The binder, an antibody Fv, covered a mostly helical surface on a toxin from Gammaproteobacteria. One helix offered charged and hydrophobic side chains side by side, while a neighbouring helix and a short strand added further nonpolar surface.

Target sequence: MNRRYQLRQHAKDDLEQIWLYSAKQWGKAQANRYLSQLFHCLNQLADDPGLGTNREDLRPGYYSFSILQHRVFYLPNDTGIDVIAIIHQRMDVKSTNI

Starting design: VH: EVQLVQSGAEVKKPGASVKVSCKASGYSFTDYIMHWVRQAPGQGLEWIGGIALEYDITFYRRKFQGRVTMTADTSTSTVYMELSSLRSEDTAVYYCARGPLRSSERIYWGQGTLVTVSS VL: DVQVTQSPSSLSASVGDRVTITCRSSESDGWRLLLLQISWYLHKPGKAPQLLIYEDSKRASGVPDRFSGSGSGTDFTLTISSLQPEDFATYYCQQNLFHSLTFGQGTKVEIK

Predicted starting complex, target first:
Amino acid sequence: MNRRYQLRQHAKDDLEQIWLYSAKQWGKAQANRYLSQLFHCLNQLADDPGLGTNREDLRPGYYSFSILQHRVFYLPNDTGIDVIAIIHQRMDVKSTNI
Amino acid sequence: EVQLVQSGAEVKKPGASVKVSCKASGYSFTDYIMHWVRQAPGQGLEWIGGIALEYDITFYRRKFQGRVTMTADTSTSTVYMELSSLRSEDTAVYYCARGPLRSSERIYWGQGTLVTVSS
Amino acid sequence: DVQVTQSPSSLSASVGDRVTITCRSSESDGWRLLLLQISWYLHKPGKAPQLLIYEDSKRASGVPDRFSGSGSGTDFTLTISSLQPEDFATYYCQQNLFHSLTFGQGTKVEIK
Repeated sequence: MNRRYQLRQHAKDDLEQIWLYSAKQWGKAQANRYLSQLFHCLNQLADDPGLGTNREDLRPGYYSFSILQHRVFYLPNDTGIDVIAIIHQRMDVKSTNI
Repeated sequence: EVQLVQSGAEVKKPGASVKVSCKASGYSFTDYIMHWVRQAPGQGLEWIGGIALEYDITFYRRKFQGRVTMTADTSTSTVYMELSSLRSEDTAVYYCARGPLRSSERIYWGQGTLVTVSS
Repeated sequence: DVQVTQSPSSLSASVGDRVTITCRSSESDGWRLLLLQISWYLHKPGKAPQLLIYEDSKRASGVPDRFSGSGSGTDFTLTISSLQPEDFATYYCQQNLFHSLTFGQGTKVEIK
């Protein structure tokens, strides 16, 4: 079974903001490395969507999984995952935020 | 409502510098990236670079690296672009543009500033 | 720097013609390609560029159905199914990747 992930637009916007923040804090080279690591972990999560925690408290079918300093919110599907948002691990998350 | 007002036309000699200003209003100034784009006579739009105001990070197209500096003054909601070592091929209309952070947003343009480089 | 190349640079057409413009990005990094998106703009002298297509294929609000975008990865196409008098303009593809705003060199669509 081929497993893949897709990024919703909100998740793409989140990744851009993560890059900007990381570039400010640690420089552009480190920001590139951080995003590369995030995408590597997303591939691994797409291969085994059950690694995450069920988040029915937010929305039906939602899961979350921590990658580096961020939490990935996603919906598993037949081919992998649908990435909804990528939010810093220290932020409170409500259903209106995703 | 969104308004970008640029400084007036400039005539410069080769080797000089020019500094163009762009005063923004009608939106949260630091929430967006301000870009600079130019259009030489008979040519298309060319992105020069931008400044991510919230993070104070600048991005320059490689061909301008070393010749361009972008700065901002948040107290006056104004962005500046300085281009040095001017050549005749730098003759163009220079636009500030509040670009999209997301692809679904439209770009808001200043009125343009003609910079003419001639001996 | 990433290049965005349009083809053709100009074309002549009549009202009612089908027009196709292509756009290619030189971006090659795998994960950056996943974030890369193309917008298409219509530009007339003395006016601000008008957004036609965003996120590769979505029509902006108020844009007629004759405009469609397609493509993925590095290769993208704008199609005007039946050219109208108001469509004679210069068209730009614009790559949005992170913080950069890379334009193609433009395609001038002229009346035959």

Every structure and outcome here was predicted, with no affinity measurement behind it. Binder residues are marked VH or VL, and all others belong to the target. Numbering runs sequentially along each chain rather than following an antibody scheme. The starting design served as the first lead.

## Round 1

VH Tyr55→Phe, VH Leu101→Tyr and VL Leu35→Gly were combined. The original tyrosine hydrogen-bonded to Gln17 and lay against Leu20, Tyr21 and Lys24. VH Leu101 had no steady partner, while VL Leu35 nestled among Lys12, Leu15 and Phe39.

By the model, binding became far less likely, and no reliable complex emerged. Stripping away the well-packed VL leucine was a plausible cause, though not an isolated one.

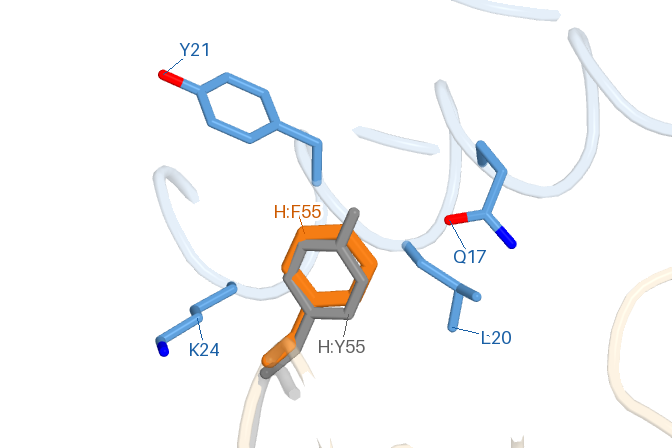
VH Tyr55→Phe, with the old side chain gray, the new one orange, and target Gln17, Leu20, Tyr21 and Lys24 blue. Throughout, dashed lines are the polar contacts of just the one model drawn; the text counts only contacts that most of the models share.

## Round 2

VH Asp56→Trp replaced a residue that grazed Lys24, and VL Phe98→Arg replaced a ring resting on target Trp19 and Leu35.

The model judged this variant far less likely to bind and could not place it with confidence. A charged arginine probably suited that hydrophobic patch poorly.

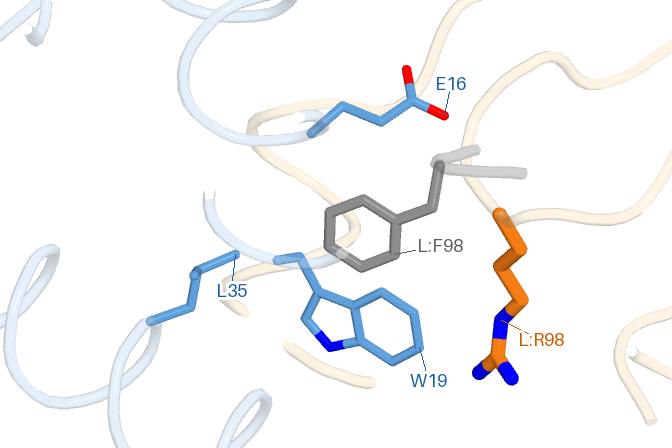
VL Phe98→Arg overlaid on the earlier pose, with target Glu16, Trp19 and Leu35.

## Round 3

VL Phe98→Pro removed the same ring, while VL His99→Leu altered a residue that brushed Glu16 and Trp19.

Binding was predicted to be less likely. The leucine reached Trp19 and Leu20, but the proline only skimmed Glu16, so the new packing apparently failed to replace the old.

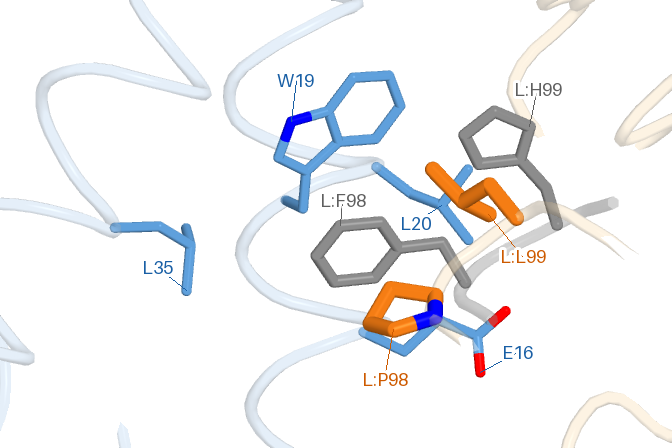
VL Phe98→Pro and VL His99→Leu, with target Glu16, Trp19, Leu20 and Leu35.

## Round 4

VL Leu35→Ile and VL Phe98→Met changed the side chains facing Leu15 and Trp19, respectively.

The modelled chance of binding was about the same, and the current lead stayed. Isoleucine touched its neighbours only lightly, methionine lay against Glu16 and Trp19, and VL Trp31 gained a hydrogen bond to Ser36. Staying hydrophobic may have made both changes tolerable.

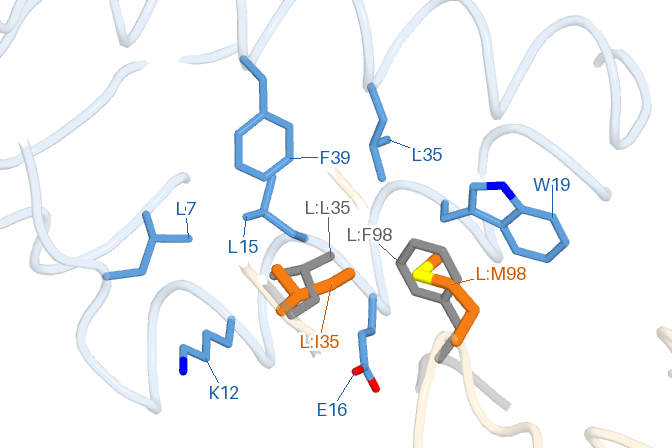
VL Leu35→Ile and VL Phe98→Met, with target Lys12, Leu15, Glu16, Trp19 and Phe39.

## Round 5

VH Asp56→Trp, beside Lys24, returned with VL Gln37→Asp. The glutamine had hydrogen-bonded to Gln9.

This pair was less likely to bind, by the model. Neither new residue held a contact, aspartate perhaps being too short to reach Gln9. The milder drop also suggested that arginine had contributed to the result in round 2.

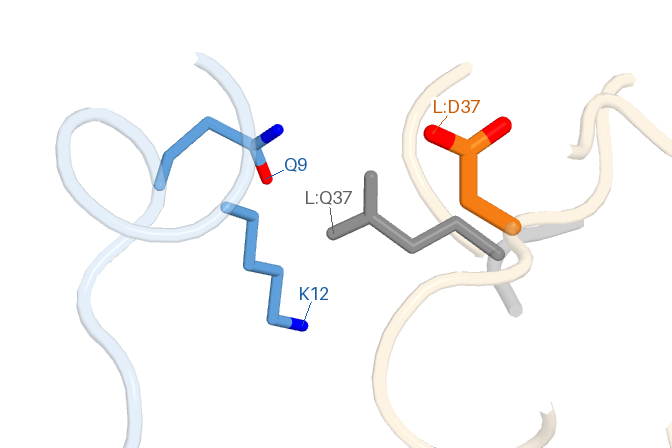
VL Gln37→Asp, with target Gln9 and Lys12.

## Round 6

VL Gln37→Glu again changed the partner of Gln9, alongside VH Glu54→Thr at a position without steady contact.

The model found binding about as likely as before, so neither was kept. Glutamate merely brushed Gln9 and Lys12, and VL Glu55 lost its contact with Gln9. The glutamine's hydrogen bond therefore seemed dispensable.

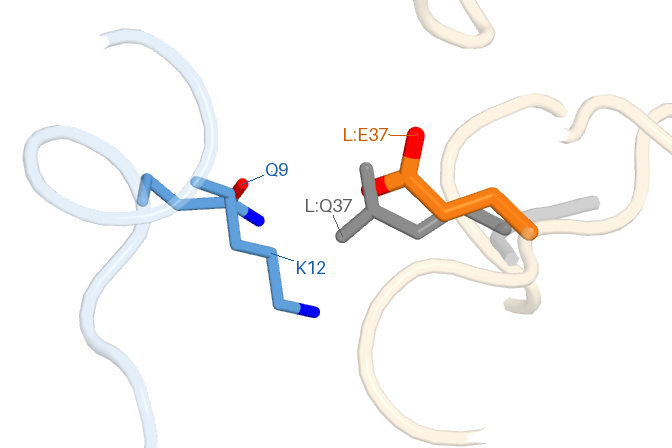
VL Gln37→Glu, with target Gln9 and Lys12.

## Round 7

VH Tyr55→Met, made alone, replaced the ring that engaged Gln17, Leu20, Tyr21 and Lys24.

The predicted likelihood of binding fell. Methionine retained only the packing and backbone hydrogen bond with Lys24, suggesting that a broad ring spanned this stretch of helix better than a thin, flexible chain.

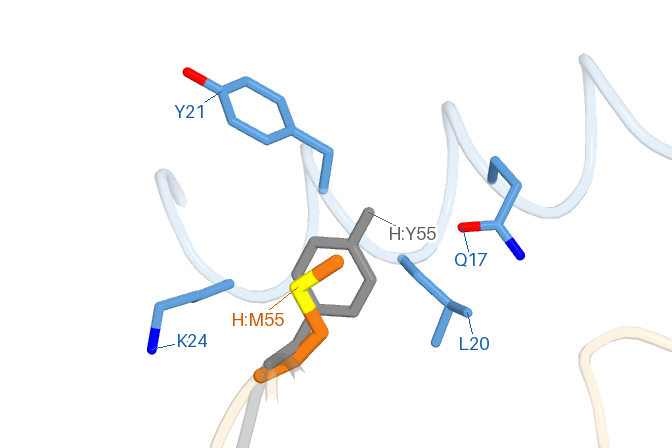
VH Tyr55→Met, with target Gln17, Leu20, Tyr21 and Lys24.

## Round 8

VH Ser103→Gly came with VL Leu34→Ser. The old serine grazed Gln9, and the leucine leaned on Tyr5 and Phe39.

More likely to bind by the model, this design became the current lead. VL Ser34 hydrogen-bonded to Tyr5, the backbones of VH Gly103 and VH Leu101 bonded to Asp13 and Gln17 respectively, and VH Arg102 also reached Gln17. Glycine's flexibility may have let the loop settle closer, although either change could have driven the gain.

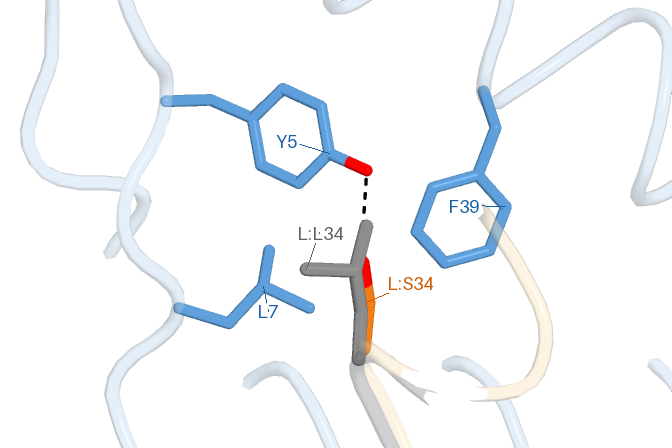
VL Leu34→Ser, with target Tyr5, Leu7 and Phe39.

## Round 9

VH Arg102→Leu replaced a residue that lay along Asp13 and Gln17 and formed a salt bridge with Asp14. VL Leu35→Ile revisited the site between Lys12, Leu15 and Phe39.

The model rated binding less likely. The new leucine touched Glu16 and Gln17, but the salt bridge and the VH Leu101 backbone bond vanished, and isoleucine again fitted loosely. Since round 4 had tolerated isoleucine, losing arginine was the likelier cause.

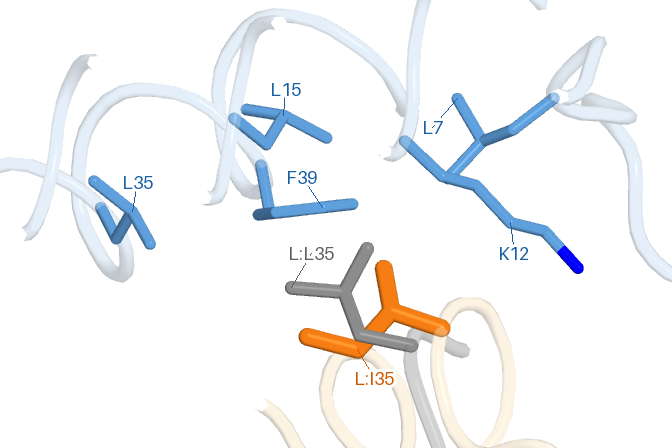
VL Leu35→Ile, with target Leu7, Lys12, Leu15 and Phe39.

## Round 10

VH Ile57→Leu, VH Ile107→Val and VL Phe98→Leu came together. VH Ile57 touched Leu20, Ala23 and Lys24, VH Ile107 had no steady contact, and the phenylalanine covered target Glu16, Trp19 and Leu35.

Binding became more likely in the model, and all three were carried forward. VH Leu57 sat on Leu20 and Ala23, VL Leu98 kept Trp19, and VH Phe59 gained contact with Lys28. The contacts did not clearly explain the gain.

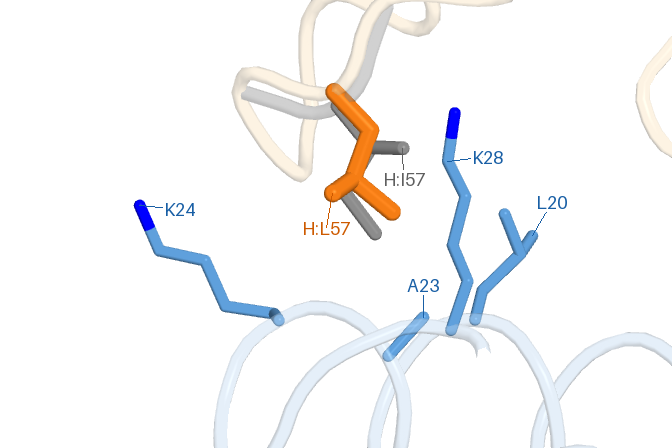
VH Ile57→Leu, with target Leu20, Ala23, Lys24 and Lys28.

## Round 11

VL Trp31→Gln removed a ring spread across target Asn32, Leu35, Ser36 and Phe39, while VL Leu98→Trp enlarged the residue on Trp19.

The variant was far less likely to bind, by the model, and had no dependable pose. Lost aromatic packing, crowding near Trp19, or both could have been responsible.

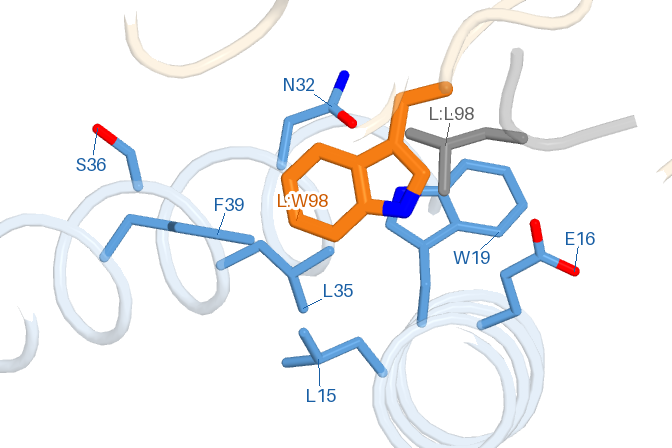
VL Leu98→Trp overlaid on the earlier pose, with target Leu15, Trp19, Leu35 and Phe39.

## Round 12

VL Gly30→Pro changed a loop residue with no lasting target contact.

The model favoured it as more likely to bind, making it the current lead. Proline only grazed Tyr5, and VH Tyr55 regained packing against Lys24. Because proline restricts the backbone, it may have steadied the loop carrying VL Trp31.

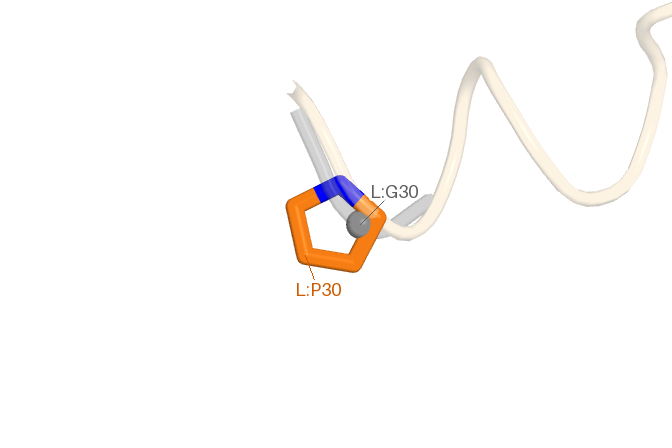
VL Gly30→Pro, with no target residue near enough to draw.

## Round 13

VH Leu101→Gln accompanied the reversion VL Leu98→Phe. The VH leucine touched Leu20 and bonded to Gln17 through its backbone, while the VL leucine rested on Trp19.

Predicted binding was less likely. Phenylalanine reached target Trp19 and Leu35, and VL His99 bonded to Glu16, but glutamine held no contact and VL Ser34 left Phe39. Those losses apparently outweighed the additions.

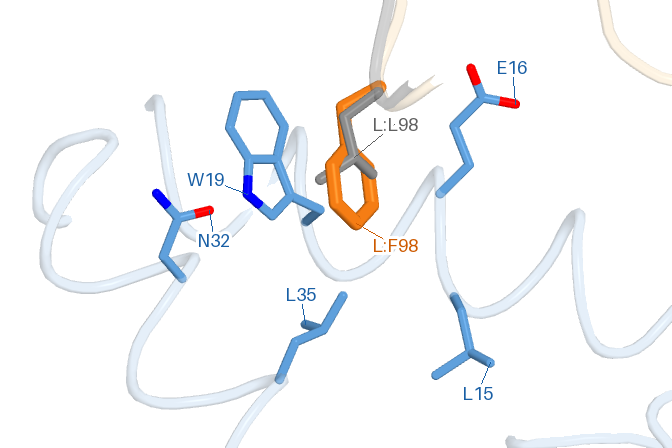
VL Leu98→Phe, with target Glu16, Trp19 and Leu35.

## Round 14

VH Leu57→Val shortened the side chain on Leu20 and Ala23, and VH Gly99→Thr altered a position lacking steady contact.

By the model, binding was about equally likely, and the current lead stood. Valine touched Leu20 and Lys24, and threonine found no partner. Gains and losses elsewhere, such as VH Phe59 trading Lys28 for Leu20, may have cancelled out.

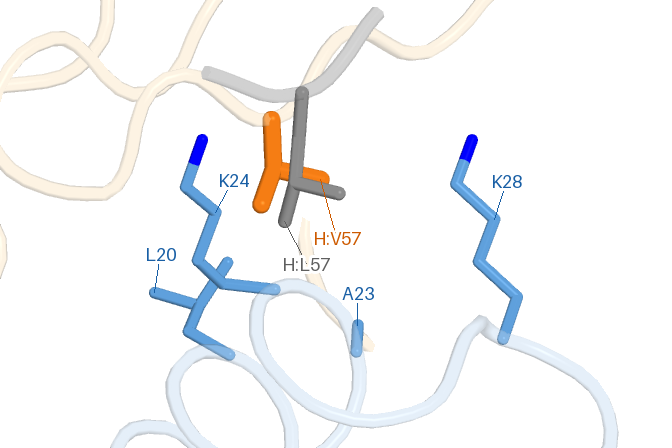
VH Leu57→Val, with target Leu20, Ala23, Lys24 and Lys28.

## Round 15

This round combined VH Glu54→Tyr, VL Trp31→Asn and VL Ser34→Met. The glutamate skimmed Lys24, the tryptophan covered the helix from Asn32 to Phe39, and the serine engaged Tyr5 and Phe39.

The result was less likely to bind in the model. Asparagine hydrogen-bonded to Tyr5 and Asn43 and kept Phe39, while methionine met Tyr5, Leu7 and Lys12. The new tyrosine found no partner, and VL contacts with Gln9 were lost. Polar bonds seemed a poor substitute for tryptophan's broad face.

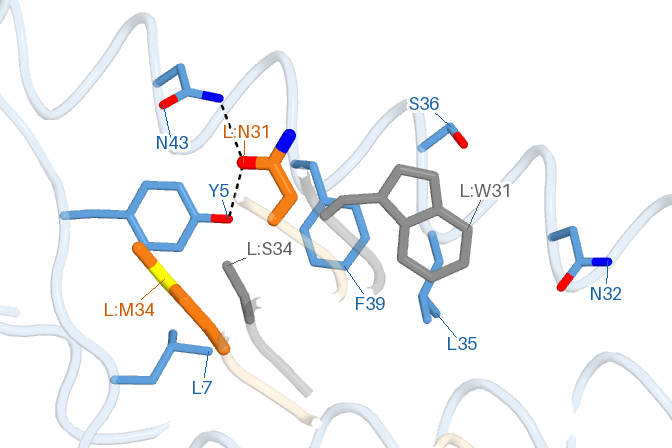
VL Trp31→Asn and VL Ser34→Met, with target Tyr5, Leu7, Phe39 and Asn43.

## Round 16

VH Gly99→Thr returned with VH Ser104→Arg. Neither original residue touched the target steadily.

Together they made binding more likely, by the model, and entered the current lead. The new arginine formed a salt bridge with Glu16, VH Arg102 bonded to His10, and VH Gly103 regained its bond to Asp13, although VH Tyr55 lost its bond to Gln17. Charge pairing with this acidic stretch probably helped, and threonine, still without contact, may have shaped the loop.

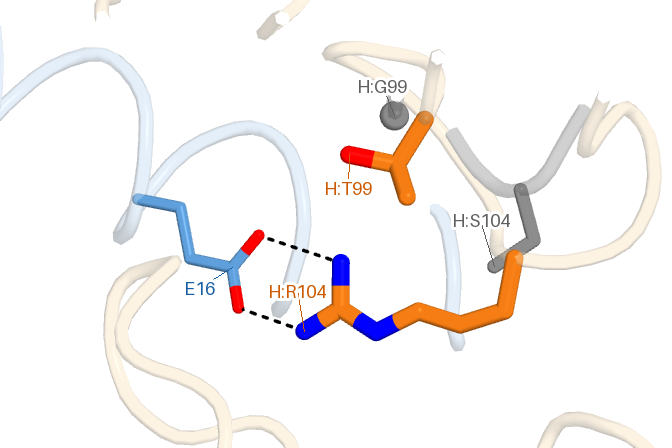
VH Ser104→Arg and VH Gly99→Thr, with target Glu16.

## Round 17

VH Leu57→Val was now tried alone, where leucine touched Leu20, Ala23 and Lys24.

The model made this variant less likely to bind. Valine kept the same neighbours, but among other shifts VH Phe59 again left Lys28 for Leu20. The shorter side chain may have fitted less well, a cost that threonine perhaps masked in round 14.

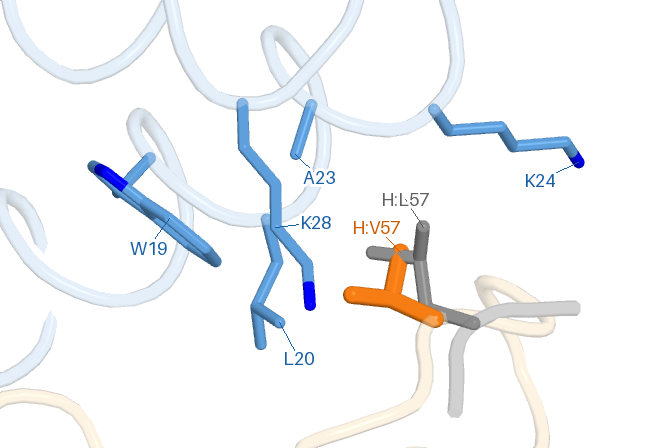
VH Leu57→Val, with target Trp19, Leu20, Ala23, Lys24 and Lys28.

## Round 18

VH Gly103→Thr changed the residue whose backbone bonded to Asp13, and VL Leu35→Gln changed the one among Lys12, Leu15 and Phe39.

Binding was predicted to be far less likely. Threonine held no contact, and glutamine only brushed Gln6, Leu7 and Lys12. Bonds to His10 and Tyr5 disappeared, though VH Arg104 gained a salt bridge with Asp13. A stiffer loop and a polar group at a hydrophobic site could both have contributed.

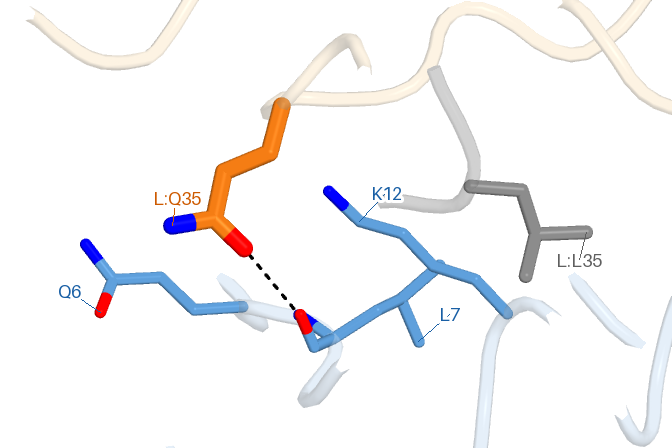
VL Leu35→Gln, with the old binder overlaid on the new pose beside target Gln6, Leu7 and Lys12.

## What the target favoured

The best design came from round 16 and was far more likely to bind than the start, by the model. Its VH carried Ile57→Leu, Gly99→Thr, Ser103→Gly, Ser104→Arg and Ile107→Val, and its VL carried Gly30→Pro, Leu34→Ser and Phe98→Leu.

Final design: VH: EVQLVQSGAEVKKPGASVKVSCKASGYSFTDYIMHWVRQAPGQGLEWIGGIALEYDLTFYRRKFQGRVTMTADTSTSTVYMELSSLRSEDTAVYYCARTPLRGRERVYWGQGTLVTVSS VL: DVQVTQSPSSLSASVGDRVTITCRSSESDPWRLSLLQISWYLHKPGKAPQLLIYEDSKRASGVPDRFSGSGSGTDFTLTISSLQPEDFATYYCQQNLLHSLTFGQGTKVEIK

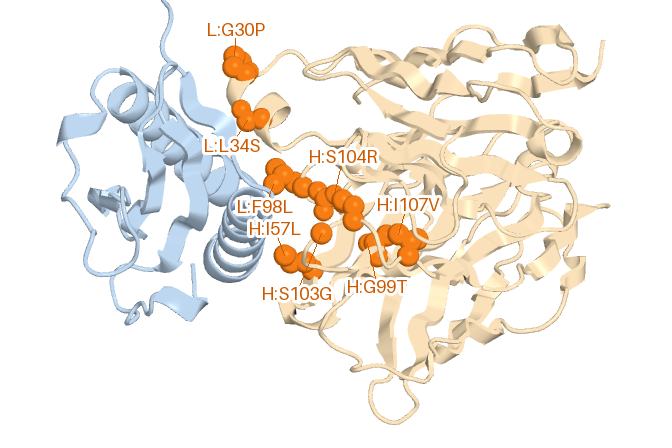
The final complex, with the target pale blue, the binder pale orange and side chains that differ from the start as orange spheres.

The predictions favoured hydrophobic cover on both helices: VL Trp31 across target Leu35 and Phe39, VL Leu35 against Leu15, VL Leu98 and VH Phe59 on Trp19, and VH Tyr55 and VH Leu57 around Leu20. They also favoured arginines at VH 102 and 104 opposite Asp14 and Glu16, with glycine between them bonding to Asp13. Proline at VL 30 and a small hydrogen-bonding residue at VL 34 suited the edge near Tyr5.

Designs fared worse in the model when they put polar, charged or tiny residues at the hydrophobic sites, removed VH Arg102, or placed threonine at VH 103. Most of these preferences were inferred from combined changes. Only proline at VL 30, tyrosine over methionine at VH 55, and leucine over valine at VH 57 were tested alone.